The target is a ricin B lectin domain-containing protein from Streptomyces, and the sequence used here may be one domain of it.

Target sequence: MSTEGTYTPFGGELERGVKYAVQWRADPRYVLCGDLTHGVVDVRDRATAAERDYAWHIDAATGTVTLAAAADEHTPRVLTLLLGRTGLRPVLRRLVSPRVSTQRWNWTGRALMSHNQPADDKLAVHVGDRSADGGYGLRMVLPTGGVPAHEWQLLRSAA

The binder is an 80-residue minibinder with three helices.

Starting design: SNDPYRLTFPQVRRLALDRFRAVVKDAKENGLKAADIALDVLGDDDDGDNDPSVTPEFKAQVAGLRQEFKDPIAEIAAQE

The two are predicted to dock like this:
């Protein structure tokens, strides 16, 4: 039985087409996941999640964060900042062309930050409340240094 | 609520207006379709956005802010 790709801690320069898992530093069992069917982004235990849900392409040049399983589709699905009914939150949506600022992100080495408009208002992807299914929701916050809830470790796939 | 990381409504308003006004401007200048912008900025009303710790007053304020973007998006759609 083949195993899913090996993921190891990574701190170098991002490369296009490489699969990354985005691991929560406060509890490394958990990773950033996407659901292509419902456009939901959340945090789930990597041991039980399918790789297709937690493998991301992160393109530093364009700032896109794309779910790798959908990268070959006609319209890729990318991390998107949405003004929802309860505030600003990350979701998974189709890529818009030309690319809009709500689909641009910056990886700082520890945090996944929204596009900076204006420069002093960066928002970080933060792990929110625990879900009924045992994962976590997400929300956007103004970052404070040393807060593990919005700090992440990239894991790089060997494949 | 005593969540020190939760954005206040003035913060949400300022941050959303800065980010989303640029998207509306890009739509007018670059020919983006109104339906695409609405879906990518606001989603739809059934997005499953559920946070029980958010007060009804905060939700009402956010609803008003969301309406501020729906109007110019509707104007773009009417001109298509």
């Amino acid at each position: 039985m083949s195993t899913e790709g090996t993921y190891t801690p990574f701190g170098g320069e991002l490369e296009r087409g490489v699969k990354y898992a985005v691991q929560w530093r406060a509890d490394p069992r958990y990773v950033l996941c996407g659901d292509l069917t419902h456009g939901v982004v959340d945090v789930r235990d990597r041991a039980t999640a399918a790789e297709r849900d937690y493998a991301w392409h992160i393109d530093a040049a364009t700032g896109t964060v794309t779910l790798a399983a959908a990268a070959d589709e006609h319209t890729p699905r990318v991390l998107t900042l949405l003004l929802g009914r309860t505030g600003l939150r990350p979701v998974l949506r189709r890529l818009v062309s030309p690319r809009v600022s709500t689909q641009r992100w910056n990886w700082t080495g520890r945090a996944l930050m929204s596009h900076n408009q204006p420069a002093d208002d960066k928002l970080a992807v933060h792990v929110g409340d625990r879900s009924a299914d045992g994962g976590y929701g997400l929300r956007m916050v103004l970052p404070t240094g040393g807060v593990p809830a919005h700090e992440w470790q990239l894991l790089r796939s060997a494949a | 609520s005593n969540d020190p990381y939760r954005l206040t409504f003035p913060q949400v308003r300022r941050l959303a207006l800065d980010r989303f006004r640029a998207v509306v401007k890009d739509a007018k200048e670059n020919g983006l379709k109104a339906a695409d912008i609405a879906l990518d900025v606001l989603g739809d009303d059934d997005d499953g956005d559920n946070d029980p710790s958010v007060t009804p007053e905060f939700k009402a304020q956010v609803a008003g802010l969301r309406q501020e973007f729906k109007d110019p998006i509707a104007e773009i759609a009417a001109q298509e």

The site centers on the target's strand-loop-strand segment from L81 to R89, where the nonpolar L83 and L88 flank a loop carrying R85 and T86. It extends to the acidic D121, the basic R139 and nonpolar residues such as L123, V141 and L142.

All structures and binding effects here are computed predictions, and none has been measured. Each step makes one substitution in the template, meaning the best design so far, and is judged against it.

## Step 1: L39E

In terms of predicted binding, L39E is neither a gain nor a loss relative to the template. Binder L39, in helix 2, only grazes target L82 and R94, and the glutamate finds no lasting partner despite the arginine nearby. Binder A16 also loses contact with target L83. The leucine probably contributes too little to be missed, and the starting design remains the template.

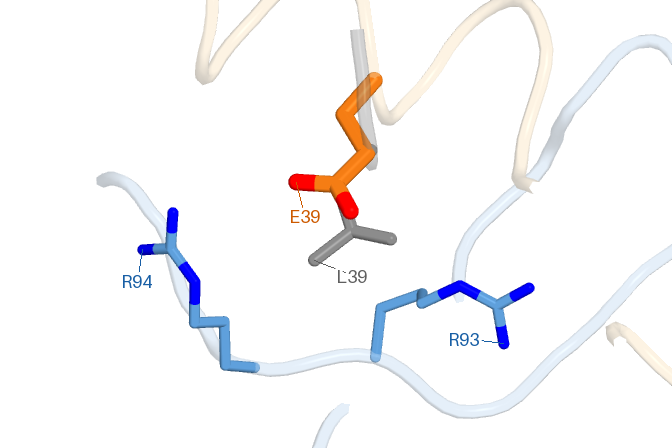
L39E near target R93 and R94, with the old side chain in gray, the new one in orange and target residues in blue. These views use one predicted model apiece and draw its polar contacts as dashes; the description keeps to bonds found in a majority of the models.

## Step 2: D47Y

The D47Y variant shows essentially unchanged binding in the prediction. The binder's loop aspartate lies at the edge of target L82 and R93. Tyrosine rests against L82, but the backbone hydrogen bond from binder D45 to target R85 disappears. The gain and the loss may cancel, and the substitution is not kept.

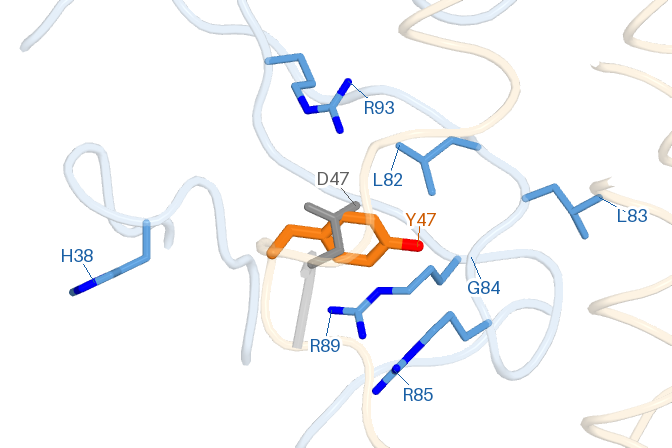
D47Y with target H38, L82 to R85, R89 and R93.

## Step 3: R66Y

With R66Y, the modelled association of this binder with the target deteriorates sharply. Binder R66, in helix 3, lies along target L83, G84 and R85 and hydrogen-bonds to the L83 backbone. Tyrosine keeps only a glancing contact with R85. The binder's loop suffers too, as D45 and D49 lose hydrogen bonds to target R85 and D49 leaves target G84. A rigid ring apparently cannot follow the path of the flexible arginine, so R66 stays.

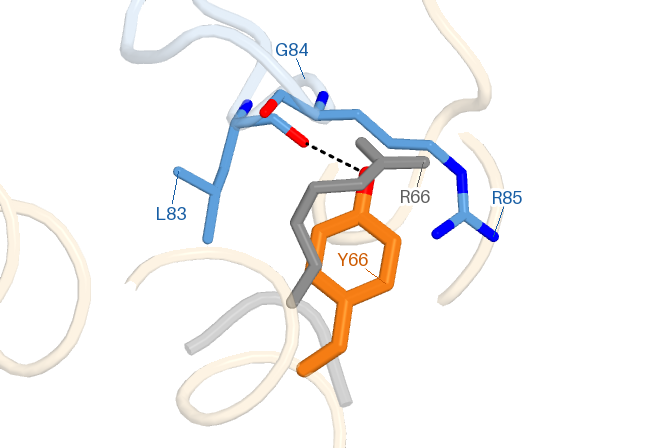
R66Y beside target L83, G84 and R85.

## Step 4: R66L

Following R66L, the complex is predicted to be about equally stable. Leucine gives up the arginine's hydrogen bond but stays against target L83. Binder G43 gains a backbone hydrogen bond with that residue and binder I37 meets target V100, while binder D45 loses its bond to target R85. This suggests that the arginine's hydrogen bond is dispensable when nonpolar contact survives and other contacts compensate. The template is unchanged.

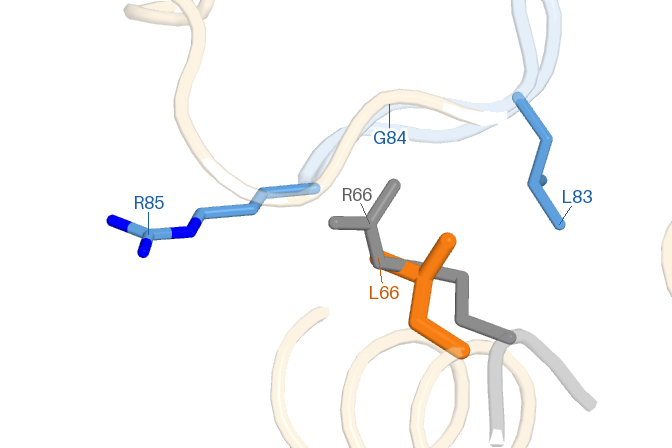
R66L beside target L83, G84 and R85.

## Step 5: R66W

I'd call R66W a loser for predicted binding to the target. Tryptophan covers target L83, G84 and R85 as arginine does, and hydrogen-bonds to the backbone of G84 instead of L83. Binder G43 gains a backbone bond to target L83, while binder A16 leaves L83 and binder D45 loses its bond to target R85. These contacts do not clearly explain the decline, though a bulky ring may be hard to accommodate here. The template keeps R66.

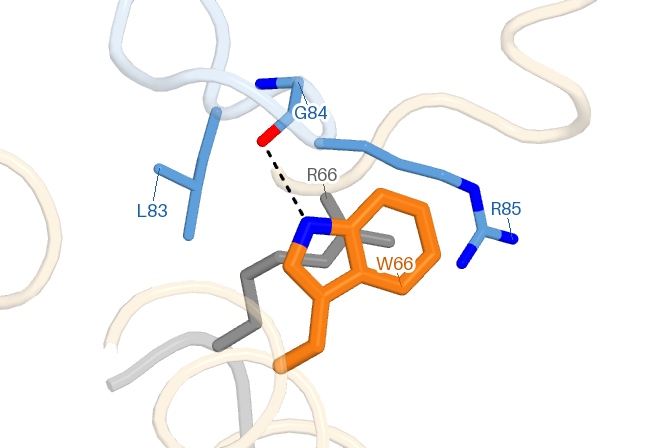
R66W beside target L83, G84 and R85.

## Step 6: L15K

With L15K, this binder is expected to grip the target about the same. Binder L15, in helix 1, sits against target L88, D121 and L123. Lysine preserves those contacts, presumably through its long aliphatic stem, and adds a hydrogen bond to the D121 backbone. The cost of partly burying a charge may offset that bond. The substitution is not carried forward.

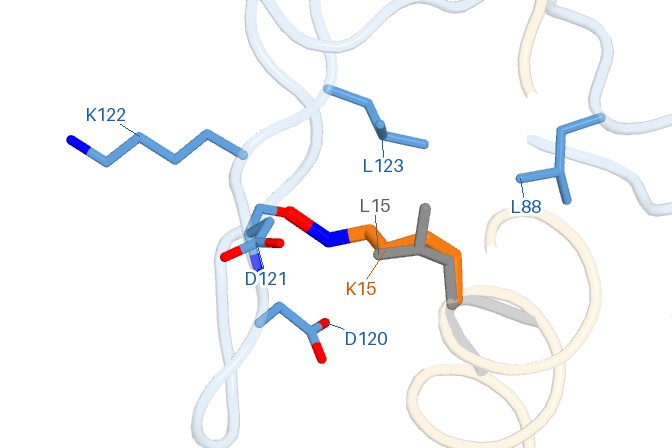
L15K among target L88 and D120 to L123.

## Step 7: Q11R

For computed binding, Q11R is neither an advance nor a setback. Binder Q11, in helix 1, just brushes target L142. Arginine makes fuller contact there and forms a salt bridge with target D121, while binder D45 loses its bond to target R85. Binder R14 already pairs with D121, so another positive charge may add little. The template keeps Q11.

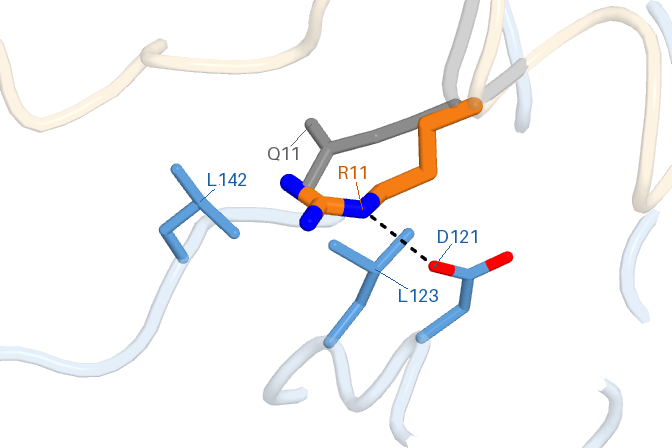
Q11R near target D121, L123 and L142, with the old binder laid onto the new pose.

## Step 8: F20I

The F20I variant shows much the same predicted binding as the template. Neither side chain at this helix 1 position holds a consistent contact with the target in this comparison, which probably explains the indifference. Binder R19 gains a hydrogen bond to target N116 without evident benefit, and F20 stays.

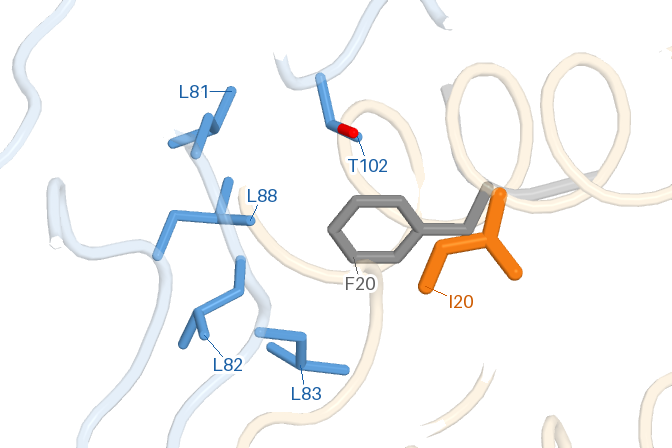
F20I with target L81, L82, L83, L88 and T102.

## Step 9: L42Q

With L42Q, the modelled association seems to hold. At this helix 2 position, leucine and glutamine alike only skim target L82 and L83, so a polar side chain probably forfeits little buried surface. New contacts of binder V23 with target T102 and binder D26 with target V100 bring no clear advantage. The template stands.

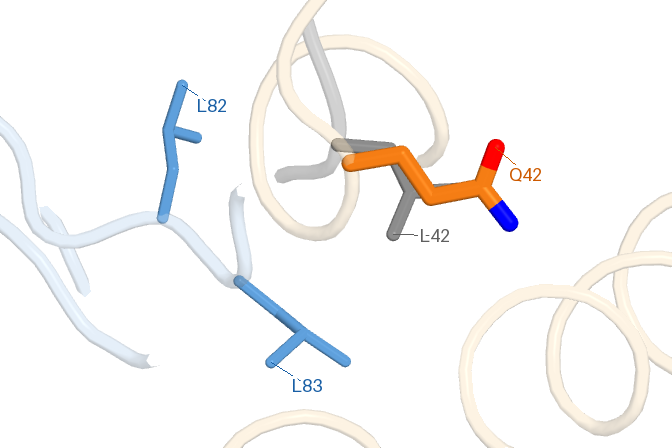
L42Q next to target L82 and L83.

## Step 10: R66D

Following R66D, the complex is predicted to be less stable. Aspartate loses the arginine's hydrogen bond and its contacts with target L83, G84 and R85. A negative charge might seem suited to R85, but the side chain is probably too short to reach it, and it lacks the nonpolar surface that leucine offers L83. R66 is retained.

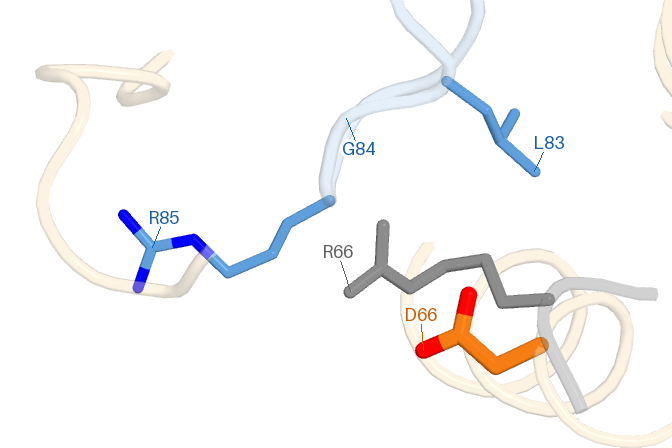
R66D beside target L83, G84 and R85.

## Step 11: A16M

On the prediction, I'd count A16M a loss for binding. Binder A16, in helix 1, touches target L83. Methionine reaches both L83 and L88, and binder D26 gains contact with target R99. The added contacts do not account for the result. One possibility is that the larger side chain crowds a spot where alanine lets the helix sit close. The template keeps A16.

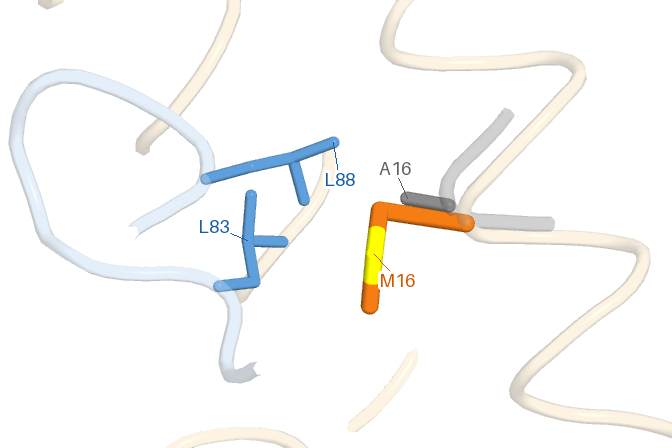
A16M against target L83 and L88.

## Step 12: N30D

With N30D, this binder is predicted to grip the target better. Binder N30, in helix 1, has no persistent partner on the target. Aspartate lies against target R99, forms a salt bridge with it and hydrogen-bonds to target S97. Binder V23 and I37 also gain contacts with target T102 and V96, respectively. Since the side chain hardly changes size, its new charge is the likely cause. The N30D variant becomes the template.

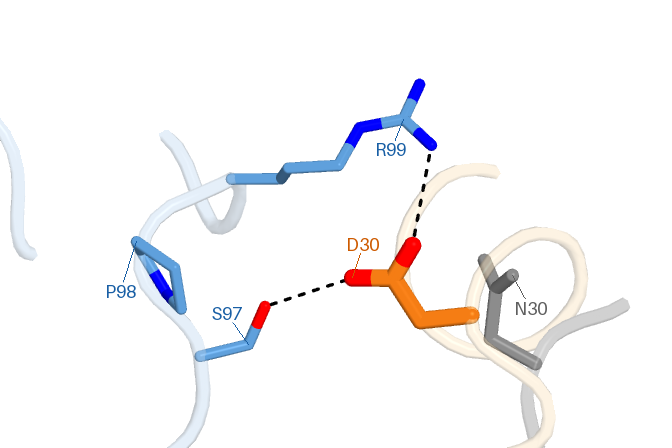
N30D with target S97, P98 and R99.

## Step 13: L42Y

In terms of modelled binding, L42Y is level with the new template. The helix 2 side chain trades a faint contact with target L83 for a faint one with L82. Binder L7 gains target M140, and binder F20 gains target L82 and L83. Against that, binder D30 and D49 lose hydrogen bonds to target S97 and R85, and binder I37 leaves target V96. The shifts appear to balance, and L42 stays.

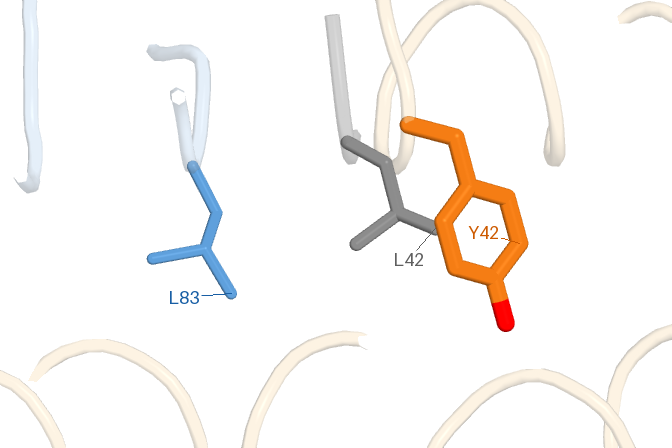
L42Y next to target L83.

## Step 14: V62Y

The V62Y variant shows far poorer predicted binding. Binder V62, in helix 3, rests on target R85. Tyrosine instead contacts target L83 and G84 and hydrogen-bonds to the L83 backbone, while binder I37 leaves target V96. The ring may intrude where binder R66 already lies, and the new bond evidently does not make up for the valine's fit. The substitution is dropped.

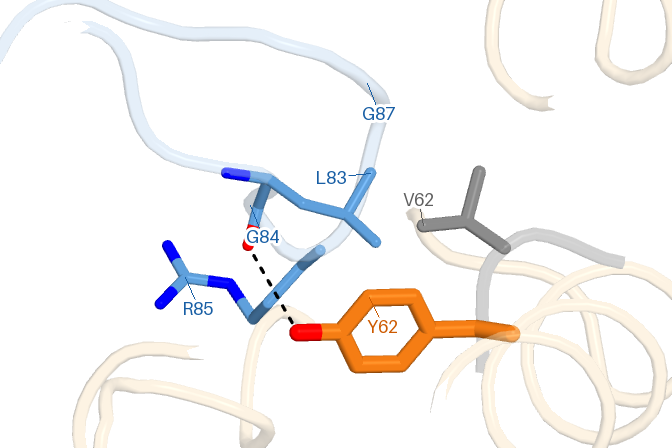
V62Y with target L83, G84, R85 and G87.

## Step 15: V54A

With V54A, the computed association with the target seems to improve. This binder loop position touches target T86 as either valine or alanine, and the contact changes lie elsewhere. Binder F20 settles against target L81, L82 and L83, while binder R19 leaves target L81, binder V23 leaves target T102 and binder D30 loses its bond to target S97. The smaller side chain may let the binder reseat and bury more nonpolar surface. V54A joins N30D in the template.

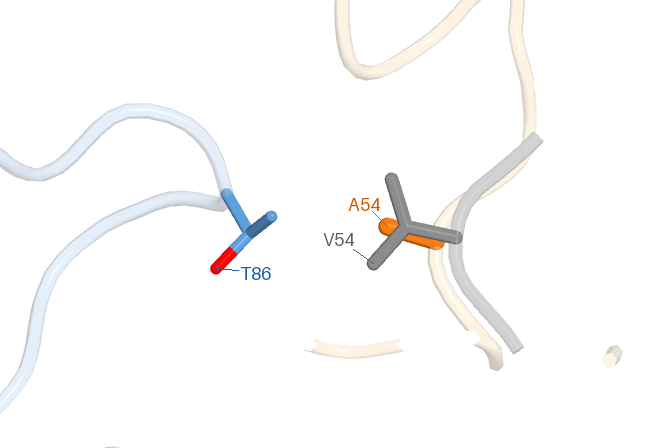
V54A beside target T86.

## Step 16: L7F

Following L7F, the modelled complex is much less stable. Binder L7, in the N-terminal loop, fits against target M140, V141 and L142. Phenylalanine exchanges L142 for L123. Binder Y5 loses target H126 and binder R19 loses target N116, although binder K59 gains target T86. The ring probably displaces this end of the binder, so being hydrophobic is not enough here. L7 is retained.

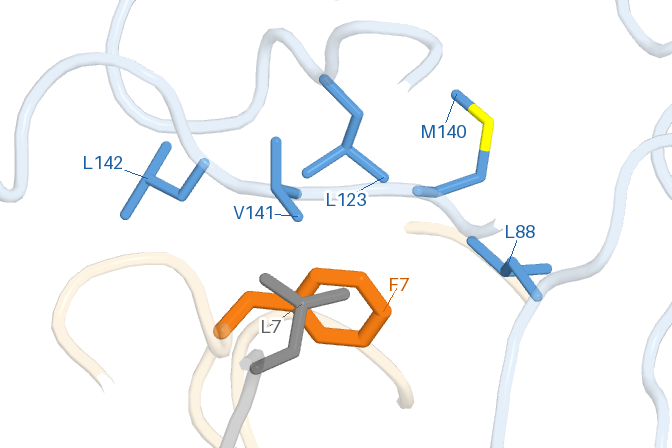
L7F among target L88, L123, M140, V141 and L142.

## Step 17: L39F

I'd call L39F neutral for predicted binding. The helix 2 leucine is only marginally in reach of target L82. Phenylalanine leans on target R93, but the salt bridge between binder D44 and that arginine is lost. One interaction may simply replace the other, and the template is unchanged.

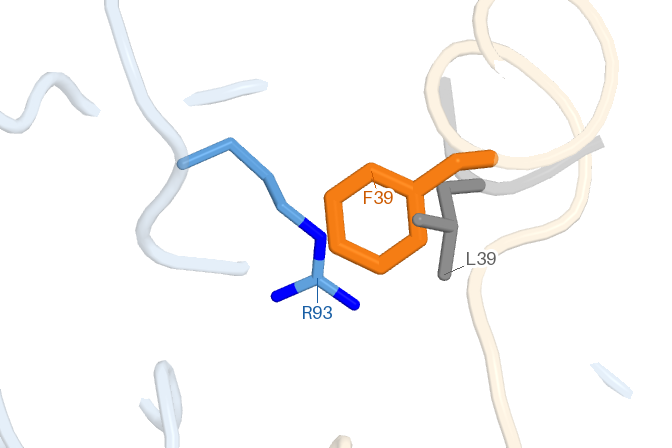
L39F beside target R93.

## Step 18: F58L

With F58L, this binder is expected to grip the target far worse. Binder F58, in helix 3, makes only light contact with target T86 and G87. The variant cannot be placed reliably on the target, so there are no new contacts to interpret. The ring may support the binder's own fold next to the interface, but that is conjecture. F58 stays.

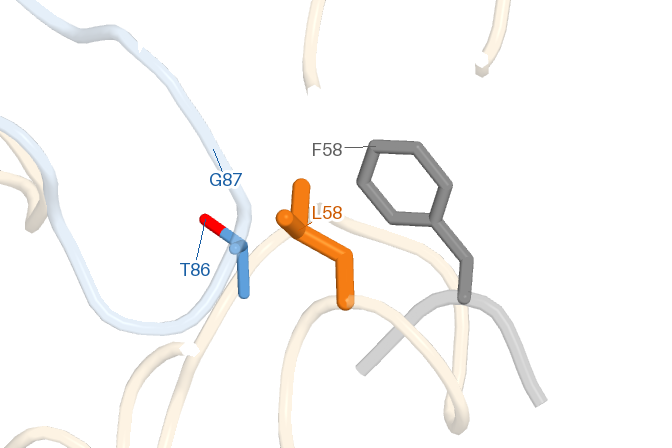
F58L near target T86 and G87, with the variant laid onto the earlier design's pose.

## The resulting design

The best design in the series carries N30D and V54A. Its predicted binding is far better than that of the start, and its interface is modelled with confidence.

Final sequence: SNDPYRLTFPQVRRLALDRFRAVVKDAKEDGLKAADIALDVLGDDDDGDNDPSATPEFKAQVAGLRQEFKDPIAEIAAQE

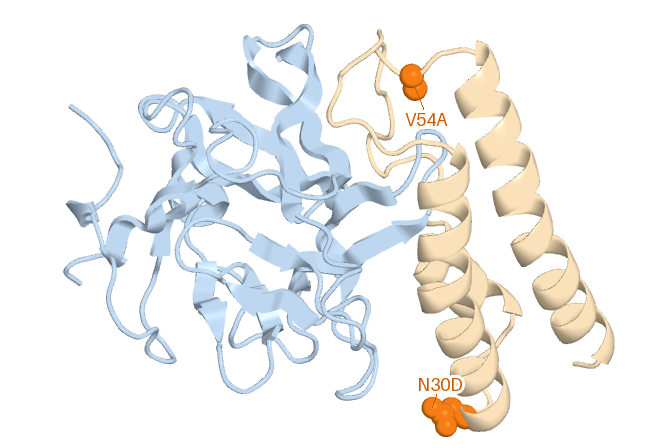
The whole final complex, with the target in pale blue, the binder in pale orange and the side chains from N30D and V54A as orange spheres.

## What the target wants

The predictions favor a binder that surrounds target L83 with nonpolar side chains, here A16, F20, L42, L65 and F69, while binder V41 and R66 hydrogen-bond to its backbone. Binder Y5 and L7 cover a second patch around target V141. Acidic residues meet the target's arginines: binder D30 pairs with R99, D44 with R93, D45 with R85, D47 and D49 with R89, and D3 and D51 with R139. Of these, only the aspartate at 30 has a benefit isolated by a substitution. Binder R14 supplies the opposite charge for target D121.

Near the target's central loop, the predictions favor compact side chains, with alanine at binder positions 16 and 54 and valine at 62. They prefer arginine or leucine at 66, leucine at 7 and phenylalanine at 58. Positions 11, 15, 20, 39, 42 and 47 tolerate the substitutions tried, although 20 is tested only before it engages the target. The changes to avoid are aromatic rings at 7, 62 and 66, methionine at 16, aspartate at 66 and leucine at 58. Several of these create new contacts and still weaken predicted binding.